# Shaping an antibody against a plant ARID domain

The target is the ARID domain of AT-rich interactive domain-containing protein 4 from *Arabidopsis thaliana*. The site covers one face of a helix near the start of the domain, the loop that follows it, and a helical patch at the far end of the chain.

Target sequence: VCSEEEFLRDVMQFLLIRGHTRLVPPGGLAEFPDAVLNSKRLDLFNLYREVVSRGGFHVGNGINWKGQVFSKMRNHTLTNRMTGVGNTLKRHYETYLLEYEYAHD

Starting antibody Fv: VH: EVQLVQSGAEVKKPGESLKISCKGSGYDVFTTLNGWVRQMPGKGLEWMGMIAIHYGIARYSPSFQGQVTISADKSITTAYLQWSSLKASDTAMYYCARIDFWTFPFMTDPWGQGTLVTVSS VL: DIVMTQTPLSSPVTLGQPASISCRSSQSPLTSKGYTFLSWLQQRPGQPPRLLIYKVSKRFSGVPDRFSGSGAGTDFTLKISRVEAEDVGVYYCMQVYDIFPTFGGGTKVEIK

This is the structural model for those sequences.
Amino acid sequence: VCSEEEFLRDVMQFLLIRGHTRLVPPGGLAEFPDAVLNSKRLDLFNLYREVVSRGGFHVGNGINWKGQVFSKMRNHTLTNRMTGVGNTLKRHYETYLLEYEYAHD
Amino acid sequence: EVQLVQSGAEVKKPGESLKISCKGSGYDVFTTLNGWVRQMPGKGLEWMGMIAIHYGIARYSPSFQGQVTISADKSITTAYLQWSSLKASDTAMYYCARIDFWTFPFMTDPWGQGTLVTVSS
Amino acid sequence: DIVMTQTPLSSPVTLGQPASISCRSSQSPLTSKGYTFLSWLQQRPGQPPRLLIYKVSKRFSGVPDRFSGSGAGTDFTLKISRVEAEDVGVYYCMQVYDIFPTFGGGTKVEIK
């Protein structure tokens, strides 16, 4: 089990070496990821952990993206209407984490 | 303290193969990239490519794509640069360098001591 | 195809006098996110290169304050305010475009 910091460093390094340089901000870890959900920086750490613990991205809608994944992320709020959040999380996962998941399965 | 220690000097003939190494020490080497730089005699520096040792994934500068192979053995924190068939024009000093992303995405520190490769008939 | 052009190729300098090294890039090292990845390296005789300056003007740890960097656009300068004997060597500018560094051809600083 690695720390969130170790995880984010590893994801950044992976994205860079895979050629996804536009996803790795010049300011490094302090600015990564450059994505926002509910006015907070996207919580890649919990997004990854909750998806992987449930069999990975390809399980698809067998994962309760809203109730099980989003609810564990720092981006979660009780006032969020939750409409479309599942598709938003899938898109972010595809962008930042899917190739990473395959490299670490 | 992170250190990079390269394999010793090599004297080879054209057509021979060669694999030189760059061994890292220090806990953070595992989470950084390792780059390779060529310096031909009396000339400047040329970036060849880099590798993430943990993943074994290399990327090459365009002029070196297909000319060399960059690989790694993560179990001993070592990067390699290899040629299948050396040419006299491969005579040069070869440096490895760590690329640190924590404070600046492309800070090259430290550098290895260099490996002199001499290819002559 | 980024070309980094350094001038002069050789800079003989009297001890204690300033030196100034220029680097011109064929393309701006300004990234799409507004950062400029322009660095300076020093290679003393018989030694590997070492980092002096990054992000145009920031001194790396342990680098004396007589070294300074400046510039914008495609034109960058390394200055040594008072050259000392240990400053003899070759100085390279380095820019990062995409993920690969590109080096200038080098400027030799020597004591006359």

All structures and binding effects described here are computed, and none has been measured. Antibody residues carry H: for the heavy chain or L: for the light chain, while target residues have no prefix. Numbering is sequential along each chain. Each mutant is built on and compared with the working design, the best one so far.

At the start, H:Leu33, H:Met50, H:Ala52, H:Ile57 and H:Arg59 surround Ile17 on the target helix. H:Tyr55 lies against Phe14 and hydrogen-bonds to Asp10 and His104, while L:Tyr35 and L:Phe37 meet Pro26 in the loop.

## The helix face and the neighboring loop

With H:Ala52→Leu + H:Ile57→Ala, predicted binding is essentially unchanged, so the starting design stays. Leucine touches the same Gln13 and Ile17 as the alanine it replaces, and the shorter residue at H:57 keeps Ile17 but no longer reaches Arg18. The two changes may each matter little, or they may offset one another.

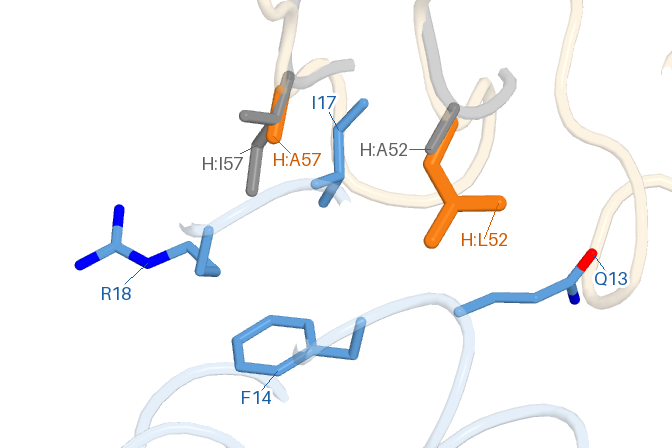
H:Ala52→Leu + H:Ile57→Ala near Gln13, Ile17 and Arg18, with old side chains in gray, new ones in orange and target residues in blue. These views use one predicted model apiece and draw its polar contacts as dashes; only those that persist from model to model count as bonds in the text.

H:Trp102→Phe + H:Pro105→Glu, both in CDR-H3, is predicted to destabilize the complex and is dropped. Phenylalanine reaches Leu8 and Met12 as well as tryptophan's partner, Arg9. Glutamate gives up proline's faint contact with Pro26 and finds no lasting replacement, and the hydrogen bond from L:Tyr35 to Glu31 disappears. This pair alone cannot show which mutation is responsible.

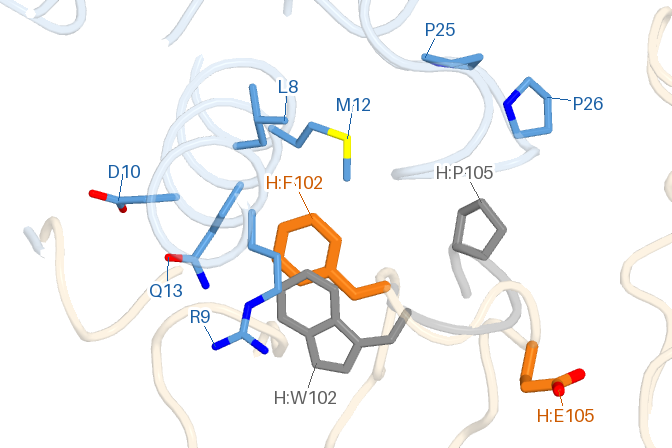
H:Trp102→Phe + H:Pro105→Glu with the target's Leu8, Arg9, Met12 and Pro26.

Predicted affinity is lower for L:Lys33→Asp in CDR-L1, so lysine stays. It forms a salt bridge with Asp34, whereas aspartate rests on Pro26 with its negative charge close to Glu31. Trading attraction for repulsion beside this acidic stretch probably accounts for the loss.

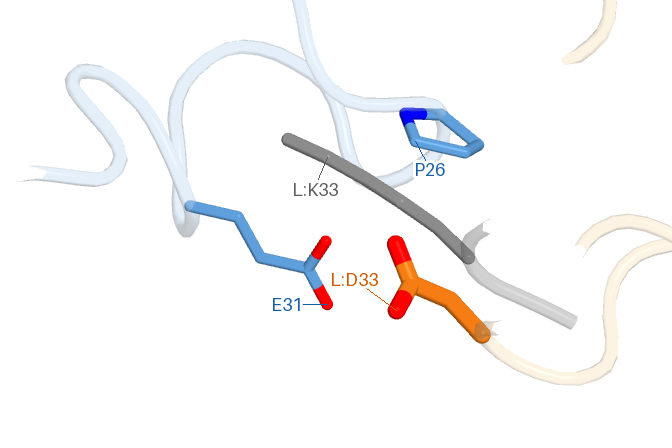
L:Lys33→Asp near Pro26 and Glu31, with the old binder overlaid on the new pose.

On its own, H:Trp102→Phe is computed to be favorable and enters the working design. Where tryptophan leans on Arg9, phenylalanine sits against Met12 and Gln13 and makes a backbone-to-backbone hydrogen bond with Leu29. The smaller ring may settle more easily against the helix in this setting. The result also implicates H:Pro105→Glu in the earlier pair's loss.

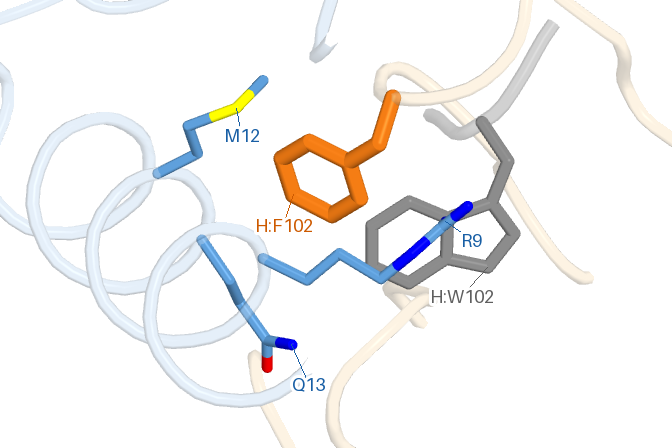
H:Trp102→Phe beside Arg9, Met12 and Gln13.

## CDR-H1 and its neighbors around Gln13

H:Thr31→Ile + L:Val56→Leu slightly improves predicted binding, and both mutations are carried forward. Isoleucine contacts Arg9 just as threonine does, and neither residue at L:56 has a steady hold on the target. Nearby, the H:Thr32 backbone gains a hydrogen bond to Gln13 and H:Phe101 picks up Met12 and Gln13, though other contacts fade. The small benefit may be indirect.

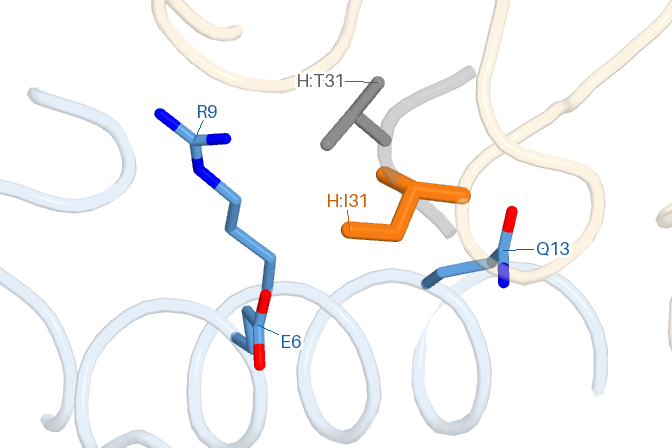
H:Thr31→Ile near Glu6, Arg9 and Gln13.

The mutant H:Ile31→Gln + H:Met50→Ile + H:Ala52→Met + L:Tyr35→His is computed to be unfavorable and is set aside. Glutamine adds hydrogen bonds to Arg9 and the Glu6 backbone, while H:50 and H:52 keep their partners on the helix. Histidine, however, loses tyrosine's contact with Pro26, and the backbones of H:Phe30 and H:Thr32 release Gln13. New hydrogen bonds need not bring a net gain, since polar groups must give up water to form them.

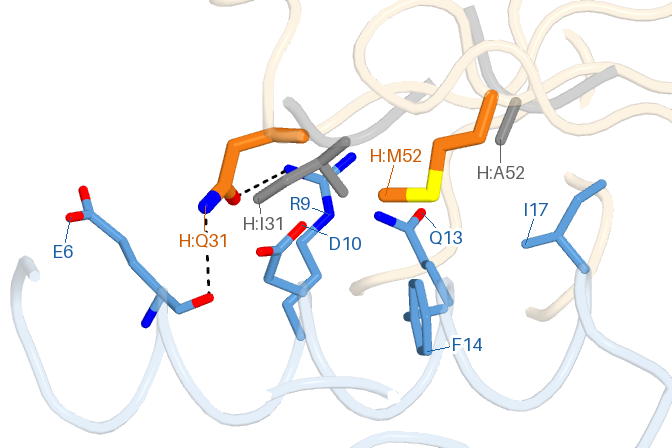
H:Ile31→Gln + H:Ala52→Met with Glu6, Arg9, Gln13 and Ile17.

H:Leu33→Phe + H:His54→Lys + H:Phe101→Pro + L:Tyr97→Leu is predicted to stabilize the complex, and all four join the working design. Lysine forms a salt bridge with Asp10, which histidine only grazes. Phenylalanine at H:33 offers a broader surface to the same Gln13, Leu16 and Ile17. Proline surrenders most of H:101's contact with Met12 and Gln13, and L:97 has no steady partner before or after. The salt bridge and fuller packing are plausible contributors, but neither is tested alone.

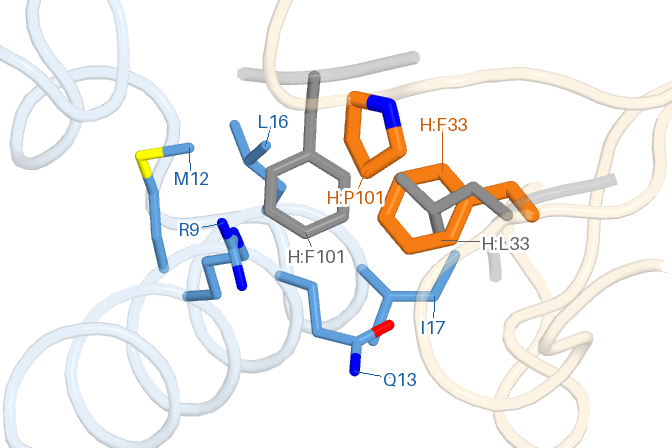
H:Leu33→Phe + H:Phe101→Pro beside Met12, Gln13, Leu16 and Ile17.

## Packing around Leu16, Ile17 and Pro26

Predicted affinity stays about level with H:Ile31→Ser + H:Met50→Tyr + L:Thr31→Tyr + L:Tyr35→Leu, which is not adopted. Each position keeps its role: H:31 skims Gln13, H:50 touches Ile17, and both light-chain residues lie against Pro26. These contacts seem to accept side chains of quite different sizes.

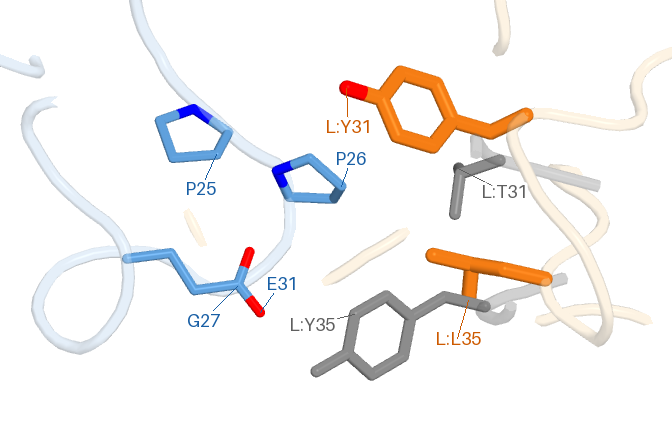
L:Thr31→Tyr + L:Tyr35→Leu near Pro25, Pro26, Gly27 and Glu31.

H:Ile51→Leu + L:Ile99→Val is computed to be roughly neutral, leaving the working design as it is. Either residue at H:51 only brushes Ile17. In CDR-L3, valine contacts Thr21 instead of isoleucine's partner Leu16, apparently an even exchange.

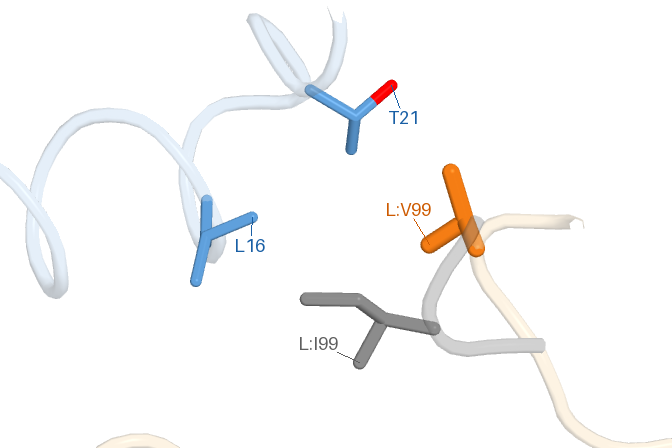
L:Ile99→Val with Leu16 and Thr21.

For H:Ile31→Lys + H:Phe33→Trp + H:Ile57→Val + H:Phe102→Trp, predicted binding is about the same, and none is kept. Tryptophan at H:33 preserves the packing and adds a hydrogen bond to Gln13, valine still reaches Ile17 and Arg18, and lysine hardly meets the target. Tryptophan at H:102 retains Arg9 but loses Met12 and Gln13. Given the earlier preference for phenylalanine there, gains elsewhere may be masking a cost.

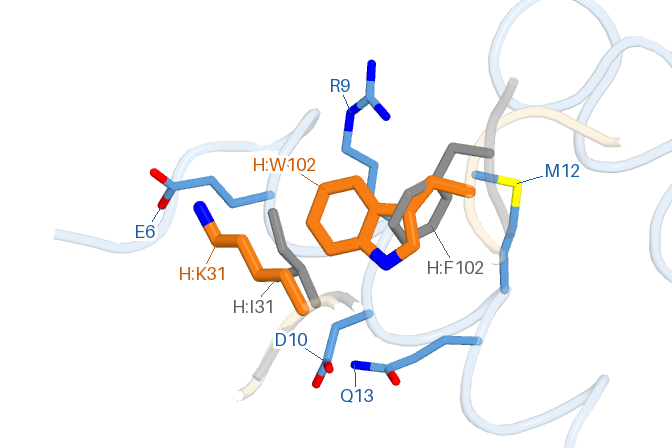
H:Ile31→Lys + H:Phe102→Trp near Glu6, Arg9, Met12 and Gln13.

## The patch from Asp10 and His104 to Arg18

H:Phe33→Leu + H:Tyr55→Ser sharply reduces predicted binding and is rejected. The mutant cannot be placed reliably on the target, so its contacts are unknown. In the working design, H:Phe33 covers Gln13, Leu16 and Ile17, while H:Tyr55 spans Asp10, Gln13, Phe14 and His104. Earlier designs dock with leucine at H:33, which makes serine, far too small to replace that ring, the likelier cause.

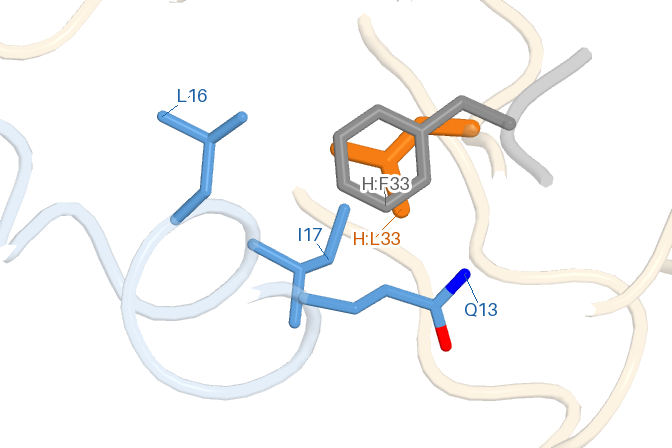
H:Phe33→Leu with Gln13, Leu16 and Ile17.

H:Tyr55→Phe leaves predicted affinity nearly unchanged, and tyrosine is retained. Removing the hydroxyl eliminates the hydrogen bonds to Asp10 and His104, yet the ring still lies against all four neighbors. This suggests that the position owes more to aromatic packing than to hydrogen bonding.

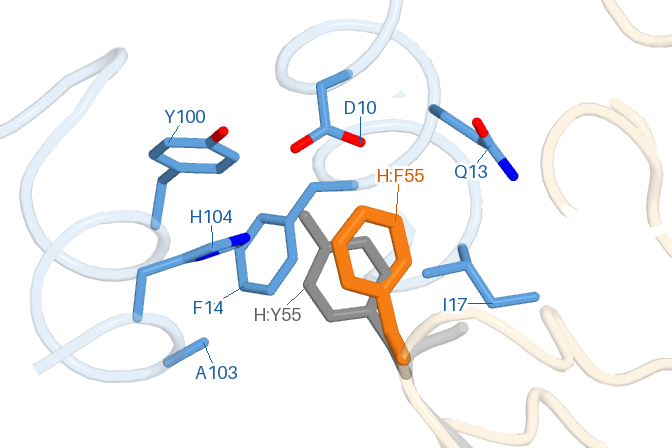
H:Tyr55→Phe among Asp10, Gln13, Phe14 and His104.

The combination H:Thr32→Tyr + H:Ile57→Glu + L:Tyr35→Asn + L:Asp98→Thr is predicted to destabilize the complex and is discarded. Glutamate turns a packing contact with Arg18 into a salt bridge, and the H:32 backbone bonds to Gln13. Against that, L:35 and L:Lys33 both lose Pro26, the lysine ends up near the like-charged Arg41, and L:98 loses its light touch on Thr21. A looser hold on the loop, or a charge beside nonpolar Ile17, may outweigh the new bonds.

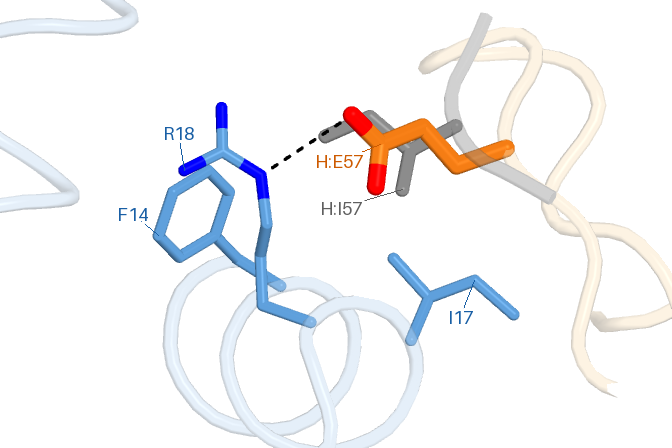
H:Ile57→Glu beside Phe14, Ile17 and Arg18.

## The CDR3 loops and the aromatic contacts

L:Ile99→Pro is computed to make little difference and is not taken up. Proline loses isoleucine's contact with Leu16, while L:Asp98 gains a hydrogen bond to Thr21 and L:Lys33 a salt bridge to Asp34. Either the lost packing is minor or these shifts compensate for it.

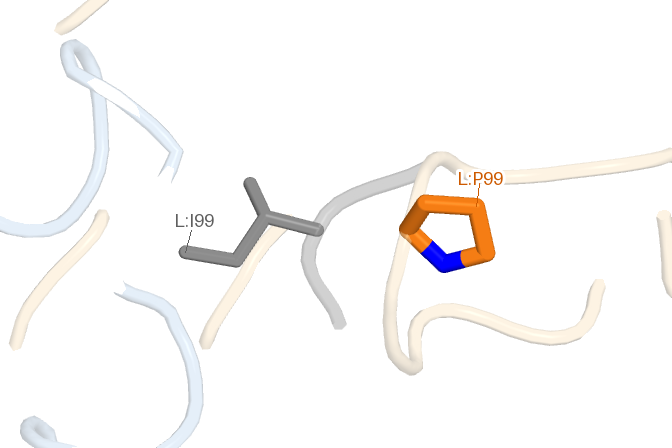
L:Ile99→Pro, with the old binder superimposed on the new pose.

Predicted affinity is far lower with H:Tyr55→Ile + H:Phe102→Gln, so the working design stands. The pair removes both the ring against Phe14 and His104 and the ring against Arg9, Met12 and Gln13. No trustworthy pose emerges to show what replaces them, and the loss cannot be divided between the two. Still, both mutants lacking an aromatic residue at H:55 fare very poorly.

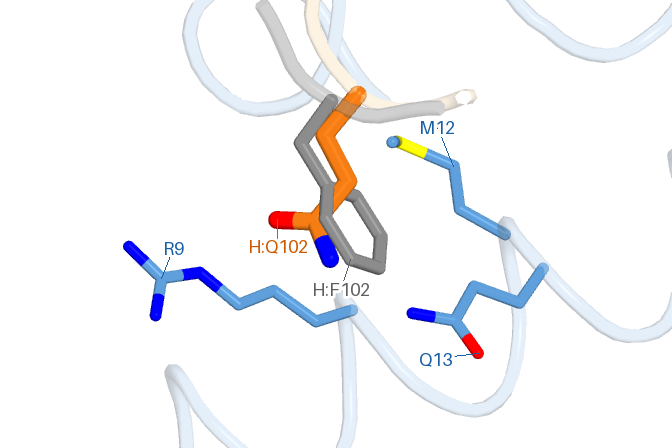
H:Phe102→Gln with Arg9, Met12 and Gln13.

After L:Phe37→Trp, predicted binding is effectively unchanged, and phenylalanine stays. Both rings rest on Pro26, a common pairing between aromatic side chains and proline. The larger ring finds no additional partner.

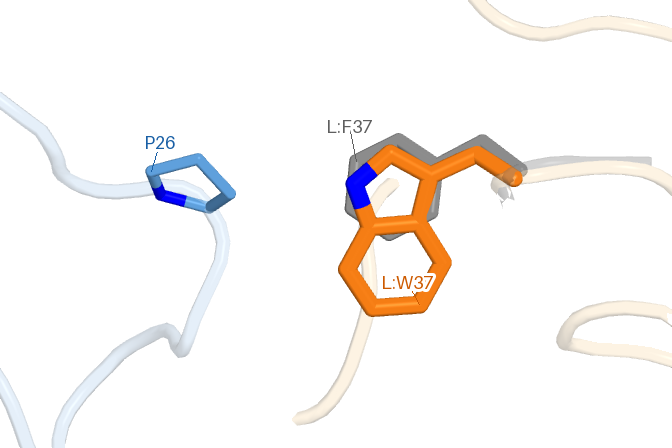
L:Phe37→Trp next to Pro26.

L:Tyr35→Ile is likewise computed to be neutral and is not kept. Isoleucine maintains the contact with Pro26, as leucine does in an earlier mutant, so a ring seems unnecessary here. Histidine and asparagine lose that contact and appear in unfavorable mutants, although always alongside other changes.

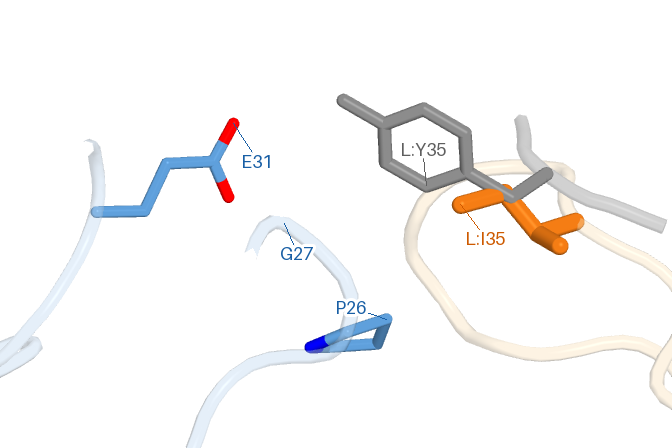
L:Tyr35→Ile near Pro26, Gly27 and Glu31.

H:Ala52→Leu + H:Phe104→Glu reduces predicted binding and is left behind. Leucine adds Gln13 to alanine's contact with Ile17, while glutamate loses phenylalanine's marginal contact with Pro26. Because the same leucine appears in a neutral mutant, suspicion falls on glutamate. Its direct contacts explain little, so the charge may instead disturb CDR-H3 itself.

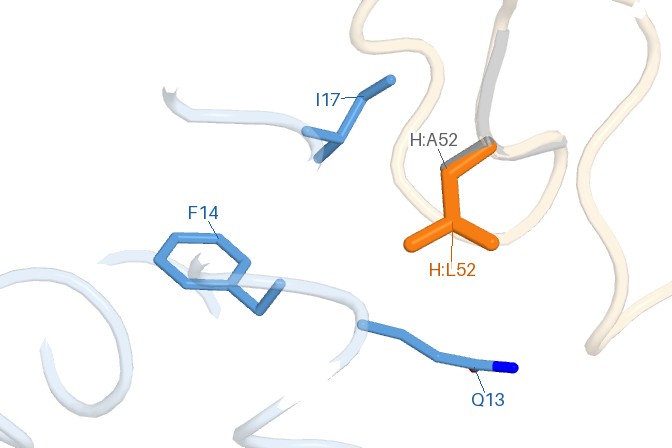
H:Ala52→Leu beside Gln13, Phe14 and Ile17.

## The whole interface

The best design overall carries H:Thr31→Ile + H:Leu33→Phe + H:His54→Lys + H:Phe101→Pro + H:Trp102→Phe + L:Val56→Leu + L:Tyr97→Leu. Its predicted binding is greatly improved over the start, although confidence in the modelled interface is only moderate.

Final sequence: VH: EVQLVQSGAEVKKPGESLKISCKGSGYDVFITFNGWVRQMPGKGLEWMGMIAIKYGIARYSPSFQGQVTISADKSITTAYLQWSSLKASDTAMYYCARIDPFTFPFMTDPWGQGTLVTVSS VL: DIVMTQTPLSSPVTLGQPASISCRSSQSPLTSKGYTFLSWLQQRPGQPPRLLIYKLSKRFSGVPDRFSGSGAGTDFTLKISRVEAEDVGVYYCMQVLDIFPTFGGGTKVEIK

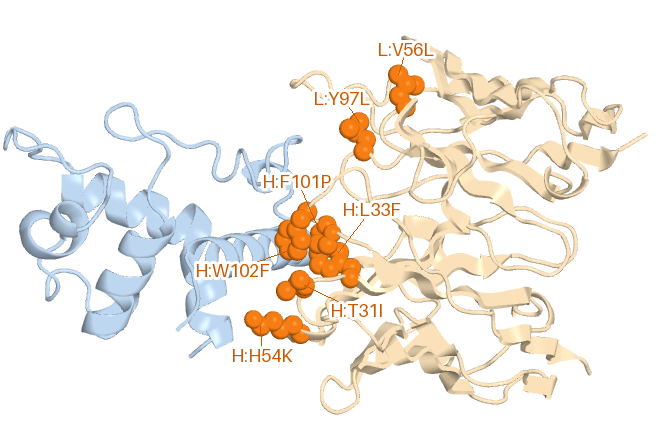
The final complex, with the target in pale blue, the binder in pale orange and side chains that differ from the start as orange spheres.

The predictions favor a binder that covers the target helix with heavy-chain aromatic rings. At H:55, either tyrosine or phenylalanine suits Phe14 and His104. At H:102, phenylalanine against Met12 and Gln13 is the only gain traced to a single mutation. A large hydrophobic residue at H:33 fits over Gln13, Leu16 and Ile17, with H:50, H:52 and H:57 completing the mostly nonpolar cover of Ile17. Lysine at H:54 complements Asp10, though it shares its evidence with three other mutations.

On the light chain, the predictions favor hydrophobic contact with Pro26 from L:35 and L:37, with some freedom in shape, and prefer lysine to aspartate at L:33 near Glu31 and Asp34. They argue against removing the ring at H:55 and, less firmly, against smaller polar residues at L:35. They also discourage added negative charge: every mutant that introduces it, at L:33, H:57, H:104 or H:105, has lower predicted affinity, although only L:33 is tested alone.